# Side-chain swaps in a minibinder against an ArsR family regulator

The target was an ArsR family transcriptional regulator from Candidatus Cloacimonadota.

Target sequence: MKNKAVIDFDEIDRIIHEPARLKIMICLSMMYKIDFNGLLYHTKLSRGNLSVQLQRLEAAGYIEIEKTFEKRVPRTIAIITDAGTKALRIYKDNLRSILDSEKPE

Starting binder sequence: MISSKEIKKIKKMIIKIIENDGDNSKKKRKEKTKLYELLRKLVSKTDDPIVRKLYDIFMKYVFGDITPDEAMKLLEKMAKEQ

Predicted starting complex, target first:
Amino acid sequence: MKNKAVIDFDEIDRIIHEPARLKIMICLSMMYKIDFNGLLYHTKLSRGNLSVQLQRLEAAGYIEIEKTFEKRVPRTIAIITDAGTKALRIYKDNLRSILDSEKPE
Amino acid sequence: MISSKEIKKIKKMIIKIIENDGDNSKKKRKEKTKLYELLRKLVSKTDDPIVRKLYDIFMKYVFGDITPDEAMKLLEKMAKEQ
Repeated sequence: MKNKAVIDFDEIDRIIHEPARLKIMICLSMMYKIDFNGLLYHTKLSRGNLSVQLQRLEAAGYIEIEKTFEKRVPRTIAIITDAGTKALRIYKDNLRSILDSEKPE
Repeated sequence: MISSKEIKKIKKMIIKIIENDGDNSKKKRKEKTKLYELLRKLVSKTDDPIVRKLYDIFMKYVFGDITPDEAMKLLEKMAKEQ
């Protein structure tokens, strides 16, 4: 008898499945965009670490980075893409499946 | 310096967003973005602890650190402290 209910952890999105990146993606799923300083304040990451996390999300196509100015001060803005919104939904569904799984039939 | 009227208006905006929890449409996400921008600019201009607390409650809610019910509880507590 073949077990079709076995959870495949390799299907968990490893870009999203990291505490800082998951937190960023959750924020952007509720908001359209947020700037670097807003993320820095709430995530409590170092500036360098947050920059790396955003680069990983951008490389995956899950966010876009917009560099602009406010009163002649540089401002970096993270914006969730349609691909990022979809990837987060799939991640949540896969994680929910893992957490709700019972003995395979 | 921010007025009591303005604080009450901002608090009402946050409450409305929380009452609509679960609606993550593009329009609602943009509404949350607009409120974030308002709060961010206010926090940069004033040291008012009430403004800071409104900002912190809103951001904790948006980041999923507190539930809608917890956020509403914190906002109600602020009203009693006035």

All structures and binding outcomes described here were computed, and none was measured experimentally.

## R29K/T33V/M59F

In the starting binder, Arg29 lay along target residues Ser29 to Tyr32, Thr33 hydrogen-bonded to the backbone of target Tyr32 and Lys33, and Met59 grazed target Ile34 and His42. With R29K/T33V/M59F in place, predicted engagement was worse than for the starting design, which remained the current lead. Lys29 reached only target Tyr32, Val33 gave up the hydrogen bonds, and Phe59 rested against target Ile34 and His42. The reduced contact around target Met30 may have contributed.

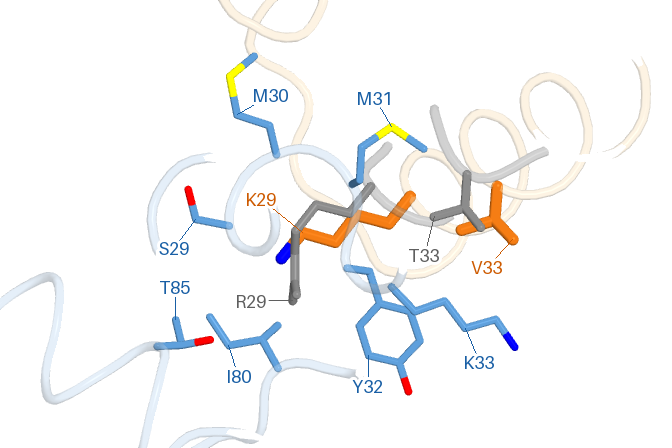
Binder swaps R29K and T33V beside target Ser29 to Lys33, with old side chains in gray, new ones in orange and target residues in blue. Throughout, dashed lines are the polar contacts of just the one model drawn; some don't hold up in repeat predictions, and the text doesn't count them.

## M59F

This candidate changed only binder Met59, in helix 3, which brushed target Ile34 and His42. M59F yielded a binder predicted to grip less firmly than the current lead, and was dropped. The ring met both target residues more fully, but binder Lys41 lost its salt bridge to target Glu70, and binder Tyr61 left target Met30. The rigid ring may have shifted the binder at the expense of other contacts.

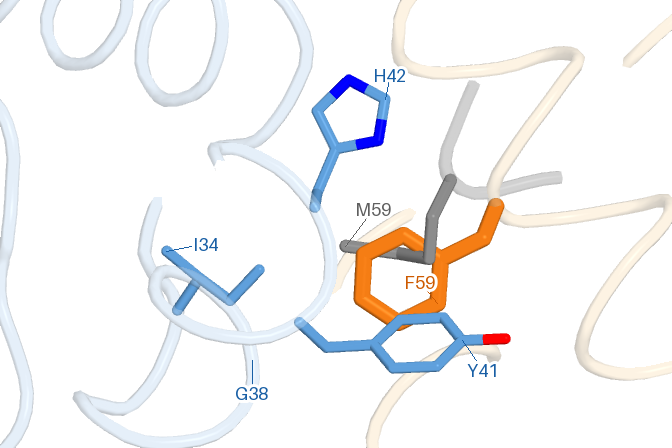
Binder swap M59F with target Ile34, Gly38, Tyr41 and His42.

## I10V/K26M/T33V

Binder Ile10 (helix 1) and Lys26 (helix 2) had no persistent target contact, while Thr33 (helix 2) hydrogen-bonded to the target backbone. After I10V/K26M/T33V, the binder was predicted to bind more tightly and became the current lead. Met26 reached target Tyr32, Val33 nestled against target Met31, Tyr32 and Lys33, and Val10 stayed out of the interface. Added nonpolar contact plausibly outweighed the lost hydrogen bonds, although no swap could be credited individually.

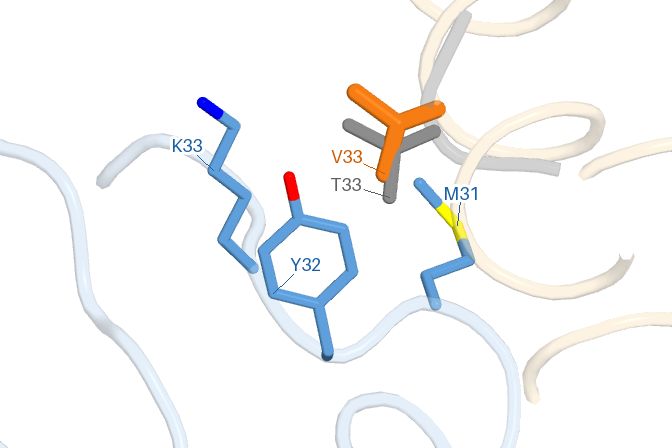
Binder swap T33V with target Met31, Tyr32 and Lys33.

## Y55R

Y55R replaced a helix 3 tyrosine of the binder that leaned on target Tyr41. The computed outcome was essentially no change, and the current lead was kept. Arg55 both touched and hydrogen-bonded to target Tyr41, while binder Asp56 lost its own bond to that residue, suggesting an even trade.

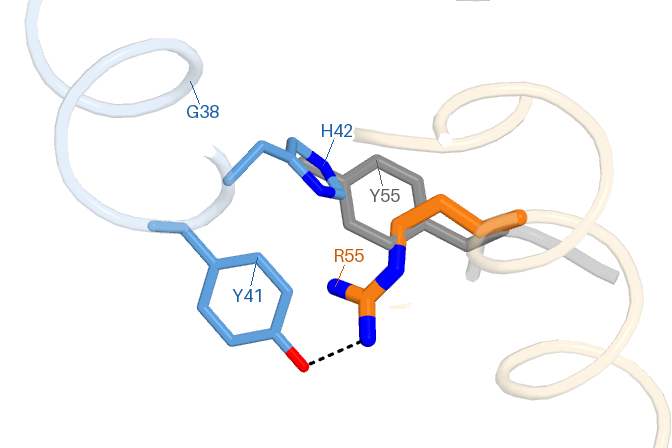
Binder swap Y55R with target Gly38, Tyr41 and His42.

## K32F/D56H/F63E

Binder Lys32 lay against target Met30 and Met31, Asp56 hydrogen-bonded to target Tyr41, and Phe63 sat among target Lys23, Cys27, Leu39 and His42. With K32F/D56H/F63E in place, modeled engagement was far worse than for the current lead, and the candidate was discarded. It could not be placed reliably on the target, leaving its contacts unknown. A carboxylate in the largely nonpolar site of binder Phe63 was a plausible cause, but was not tested alone.

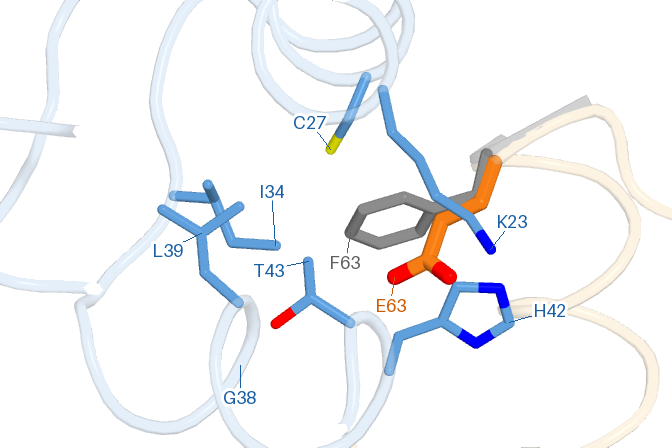
Binder swap F63E, overlaid on the earlier design's pose, near target Lys23, Cys27, Leu39 and His42.

## V33A/R40S/D56E

Binder Val33 touched target Met31 to Lys33, Arg40 formed a salt bridge with target Glu70, and Asp56 hydrogen-bonded to target Tyr41. V33A/R40S/D56E yielded a binder expected to grip far less firmly than the current lead, and was not retained. No dependable binding geometry emerged. Shortening two helix 2 side chains probably removed both nonpolar contact and charge pairing, though Glu56 may also have mattered.

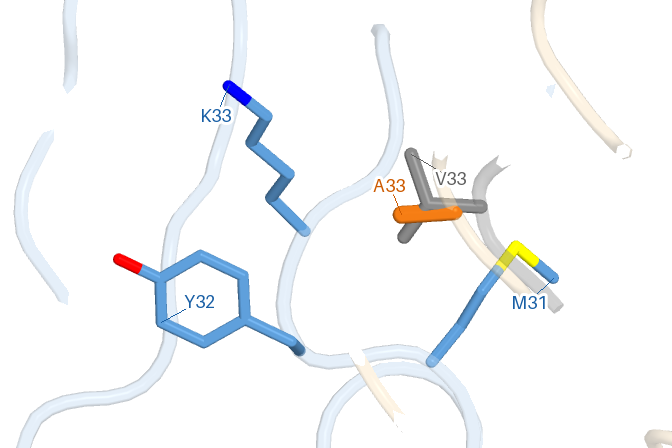
Binder swap V33A with target Met31, Tyr32 and Lys33.

## K60R

Binder Lys60, in helix 3, rested against target His42. After K60R, the binder was expected to bind about as before, so the current lead stood. Arg60 made the same contact, suggesting that either long, positive side chain served here.

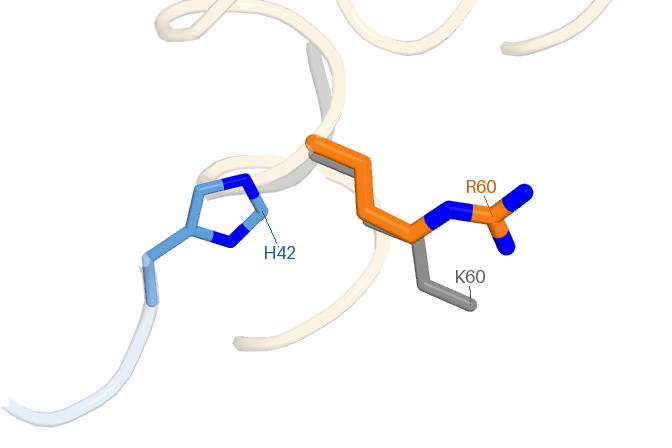
Binder swap K60R with target His42.

## R52W

R52W was introduced in binder helix 3, where Arg52 only skimmed target Tyr41. The predicted outcome was no appreciable change, and the swap was not carried forward. Trp52 settled against target Tyr41, but the added aromatic contact apparently offered little net benefit.

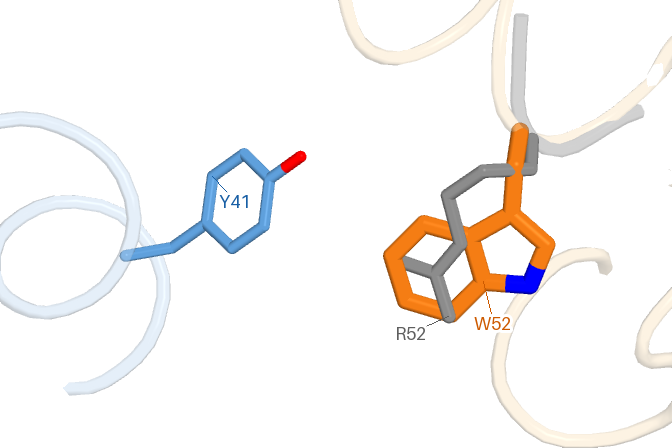
Binder swap R52W with target Tyr41.

## R29M/V33D/E37D

Along binder helix 2, Arg29 covered target Met30 to Tyr32, Val33 met target Met31 to Lys33, and Glu37 paired with target Arg75. With R29M/V33D/E37D in place, predicted engagement was far worse than for the current lead, which was retained. Asp33 formed a salt bridge with target Lys33 but left target Met31 and Tyr32, and Met29 also missed target Met31. Asp37 still paired with target Arg75 but lay near the like-charged target Glu70. The new salt bridge seemingly could not compensate for uncovering the nonpolar patch.

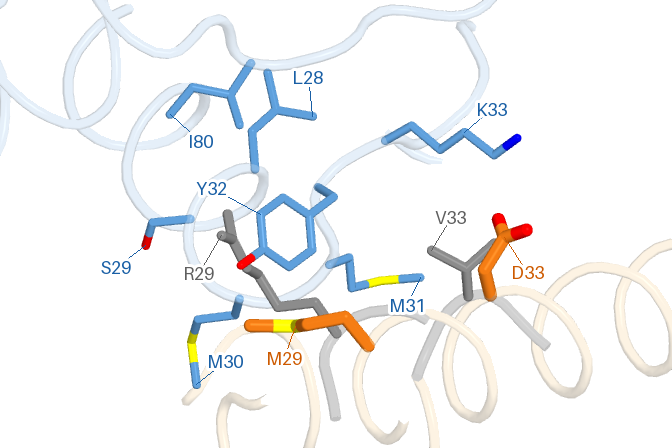
Binder swaps R29M and V33D beside target Leu28 to Lys33.

## F63H

Binder Phe63, in helix 3, was surrounded by target Lys23, Cys27, Leu39 and His42. F63H yielded a binder predicted to grip far less firmly than the current lead, and was rejected. Its placement was too uncertain to assign contacts. Because histidine is aromatic but smaller and more polar, the result suggested that this site required hydrophobic bulk as well as a ring.

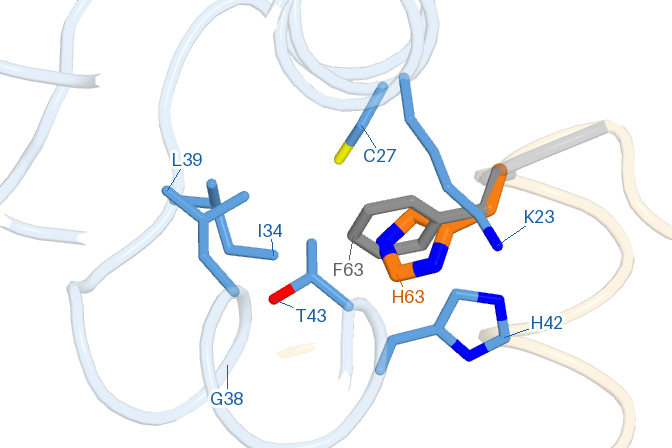
Binder swap F63H, overlaid on the earlier design's pose, near target Lys23, Cys27, Leu39 and His42.

## K30Y/Y55F/D56N

Binder Lys30 touched target Tyr32, while binder Tyr55 and Asp56 engaged target Tyr41. After K30Y/Y55F/D56N, the binder was predicted to bind more loosely, and the current lead was unchanged. Each new side chain preserved its predecessor's contact, including the hydrogen bond from position 56, but binder Val33 withdrew from target Met31 and Tyr32. The nearby bulk of binder Tyr30 may have disturbed that fit, although its effect was not isolated.

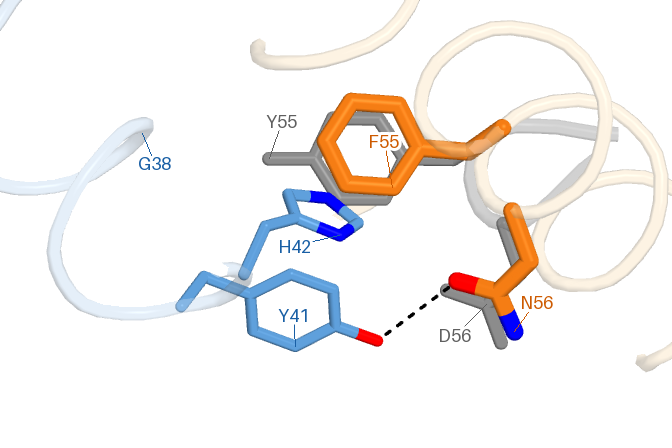
Binder swaps Y55F and D56N with target Gly38, Tyr41 and His42.

## K32Y

K32Y altered binder helix 2, where Lys32 lay across target Met30 and Met31. The modeled outcome was a decline in binding, and the swap was set aside. The new tyrosine touched both methionines, yet binder Lys30 lost target Tyr32, and binder Val33 lost target Met31 and Tyr32. Accommodating the ring may have pulled these neighbors off the target.

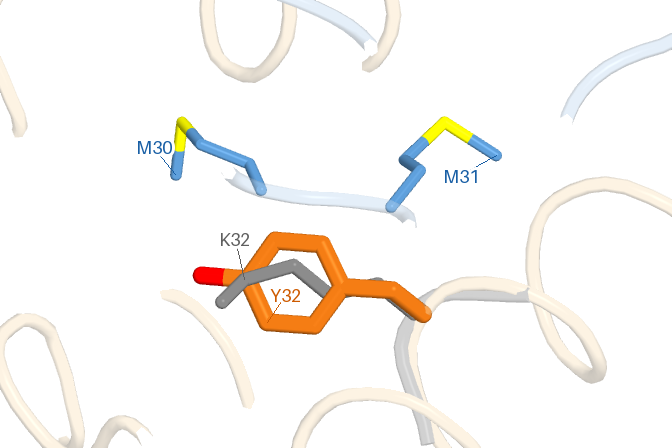
Binder swap K32Y with target Met30 and Met31.

## K32R

This candidate also replaced binder Lys32, which touched target Met30 and Met31 without a hydrogen bond. With K32R in place, predicted engagement improved, and the candidate became the current lead. Arg32 kept those contacts and hydrogen-bonded to the backbone of target Met30, as lysine had in the starting design. Binder Phe58 also gained contact with target Met31, and binder Met59 with target His42. Arginine's flexible stem probably preserved the nonpolar fit while its guanidinium group reached the backbone more readily.

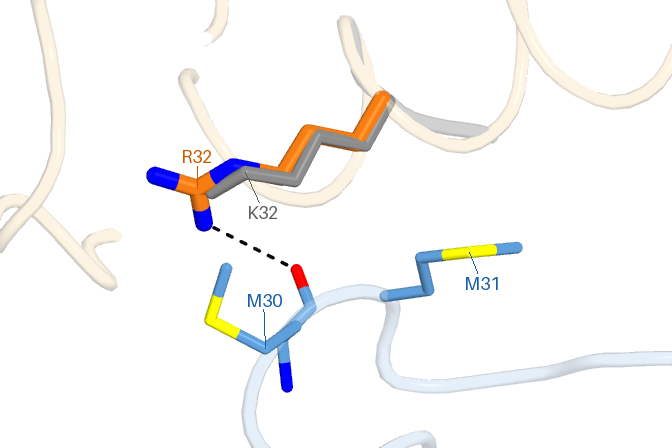
Binder swap K32R with target Met30 and Met31.

## F63A

In the current lead, binder Phe63 contacted target Lys23, Cys27, Ile34, Leu39 and His42. F63A yielded a binder computed to grip far less firmly, and was discarded. Ala63 reached only target His42, and the hydrogen bonds from binder Arg52 to target Tyr41 and from binder Asp65 to target His42 disappeared. A methyl group presumably left the site mostly empty, so nonpolar character without size was insufficient.

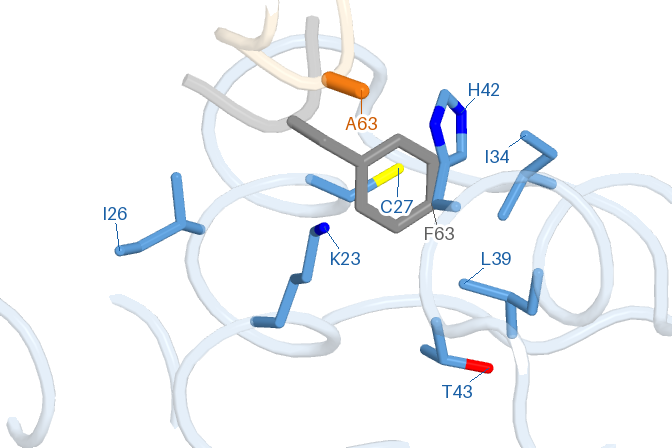
Binder swap F63A with target Lys23, Cys27, Ile34, Leu39 and His42.

## D65E

Binder Asp65, in a loop, formed a salt bridge with target Lys23 and a hydrogen bond with target His42. After D65E, predicted binding was much as before, and the current lead stayed. Glu65 preserved both interactions and lay more fully against target His42, suggesting that the carboxylate mattered more than side-chain length.

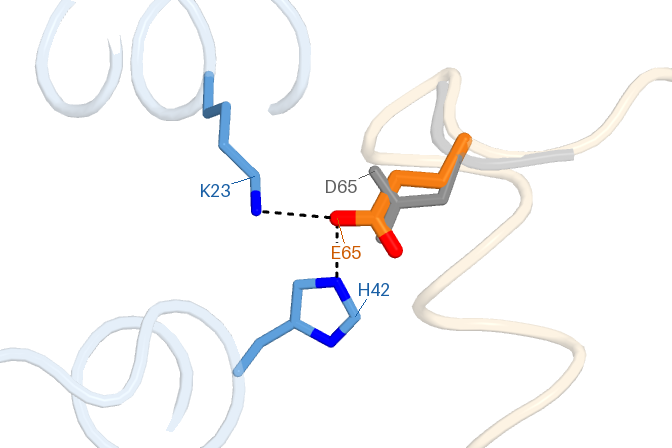
Binder swap D65E with target Lys23 and His42.

## D21S/R32K/R40N

D21S/R32K/R40N replaced binder Asp21, a loop residue grazing target Met30; Arg32, which engaged target Met30 and Met31; and Arg40, which paired with target Glu70. The predicted outcome was a large decline, and the current lead was kept. Ser21 made no lasting contact, and Lys32 retained the backbone hydrogen bond but otherwise lay only against target Met31. Asn40 merely brushed target Asp35, and the salt bridges to target Glu70 and from binder Glu37 to target Arg75 were lost. Losing this charge pairing probably compounded the reversal of K32R.

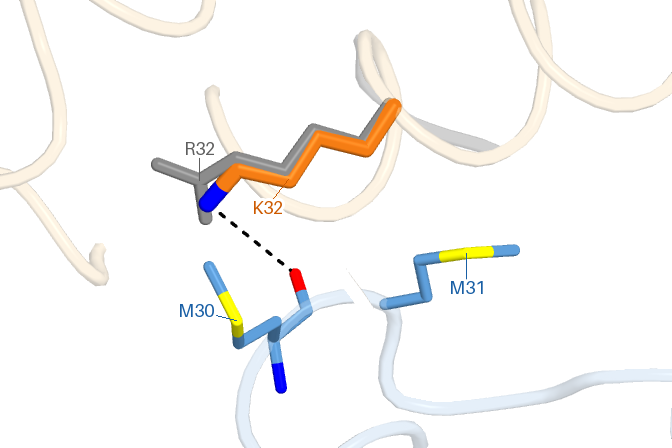
Binder swap R32K with target Met30 and Met31.

## Final design: I10V/K26M/K32R/T33V

The best design combined I10V/K26M/T33V with K32R. It was predicted to bind far better than the starting design, with a confidently modeled interface.

Final binder sequence: MISSKEIKKVKKMIIKIIENDGDNSMKKRKERVKLYELLRKLVSKTDDPIVRKLYDIFMKYVFGDITPDEAMKLLEKMAKEQ

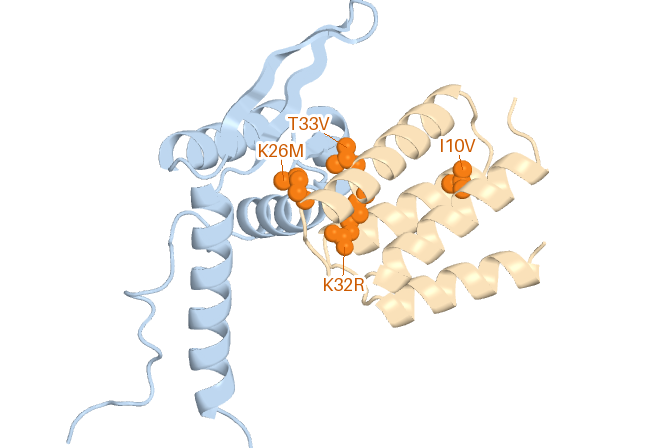
The final complex, with the target in pale blue, the binder in pale orange and side chains differing from the start as orange spheres.

The predictions favored a large hydrophobic side chain at binder position 63, where phenylalanine filled the site around target Cys27, Ile34 and Leu39. They also favored close coverage of target Met30 to Tyr32, supplied by binder Met26, Arg29, Lys30, Arg32 and Val33, with Arg32 also bonding to the backbone. Binder Tyr36, never varied, spanned target Met31, Ile34 and Asp35.

Around these regions, the favored design paired binder Glu37, Arg40 and Asp65 with target Arg75, Glu70 and Lys23, respectively. Binder positions 52, 55, 60 and 65 tolerated the single swaps tried, without predicted gain. The models disfavored small or polar residues at binder position 63 and the aromatic replacements at 32 and 59. On the weaker evidence of combined swaps, they also disfavored shrinking or charging binder Val33 and replacing binder Arg40 with a short, neutral side chain.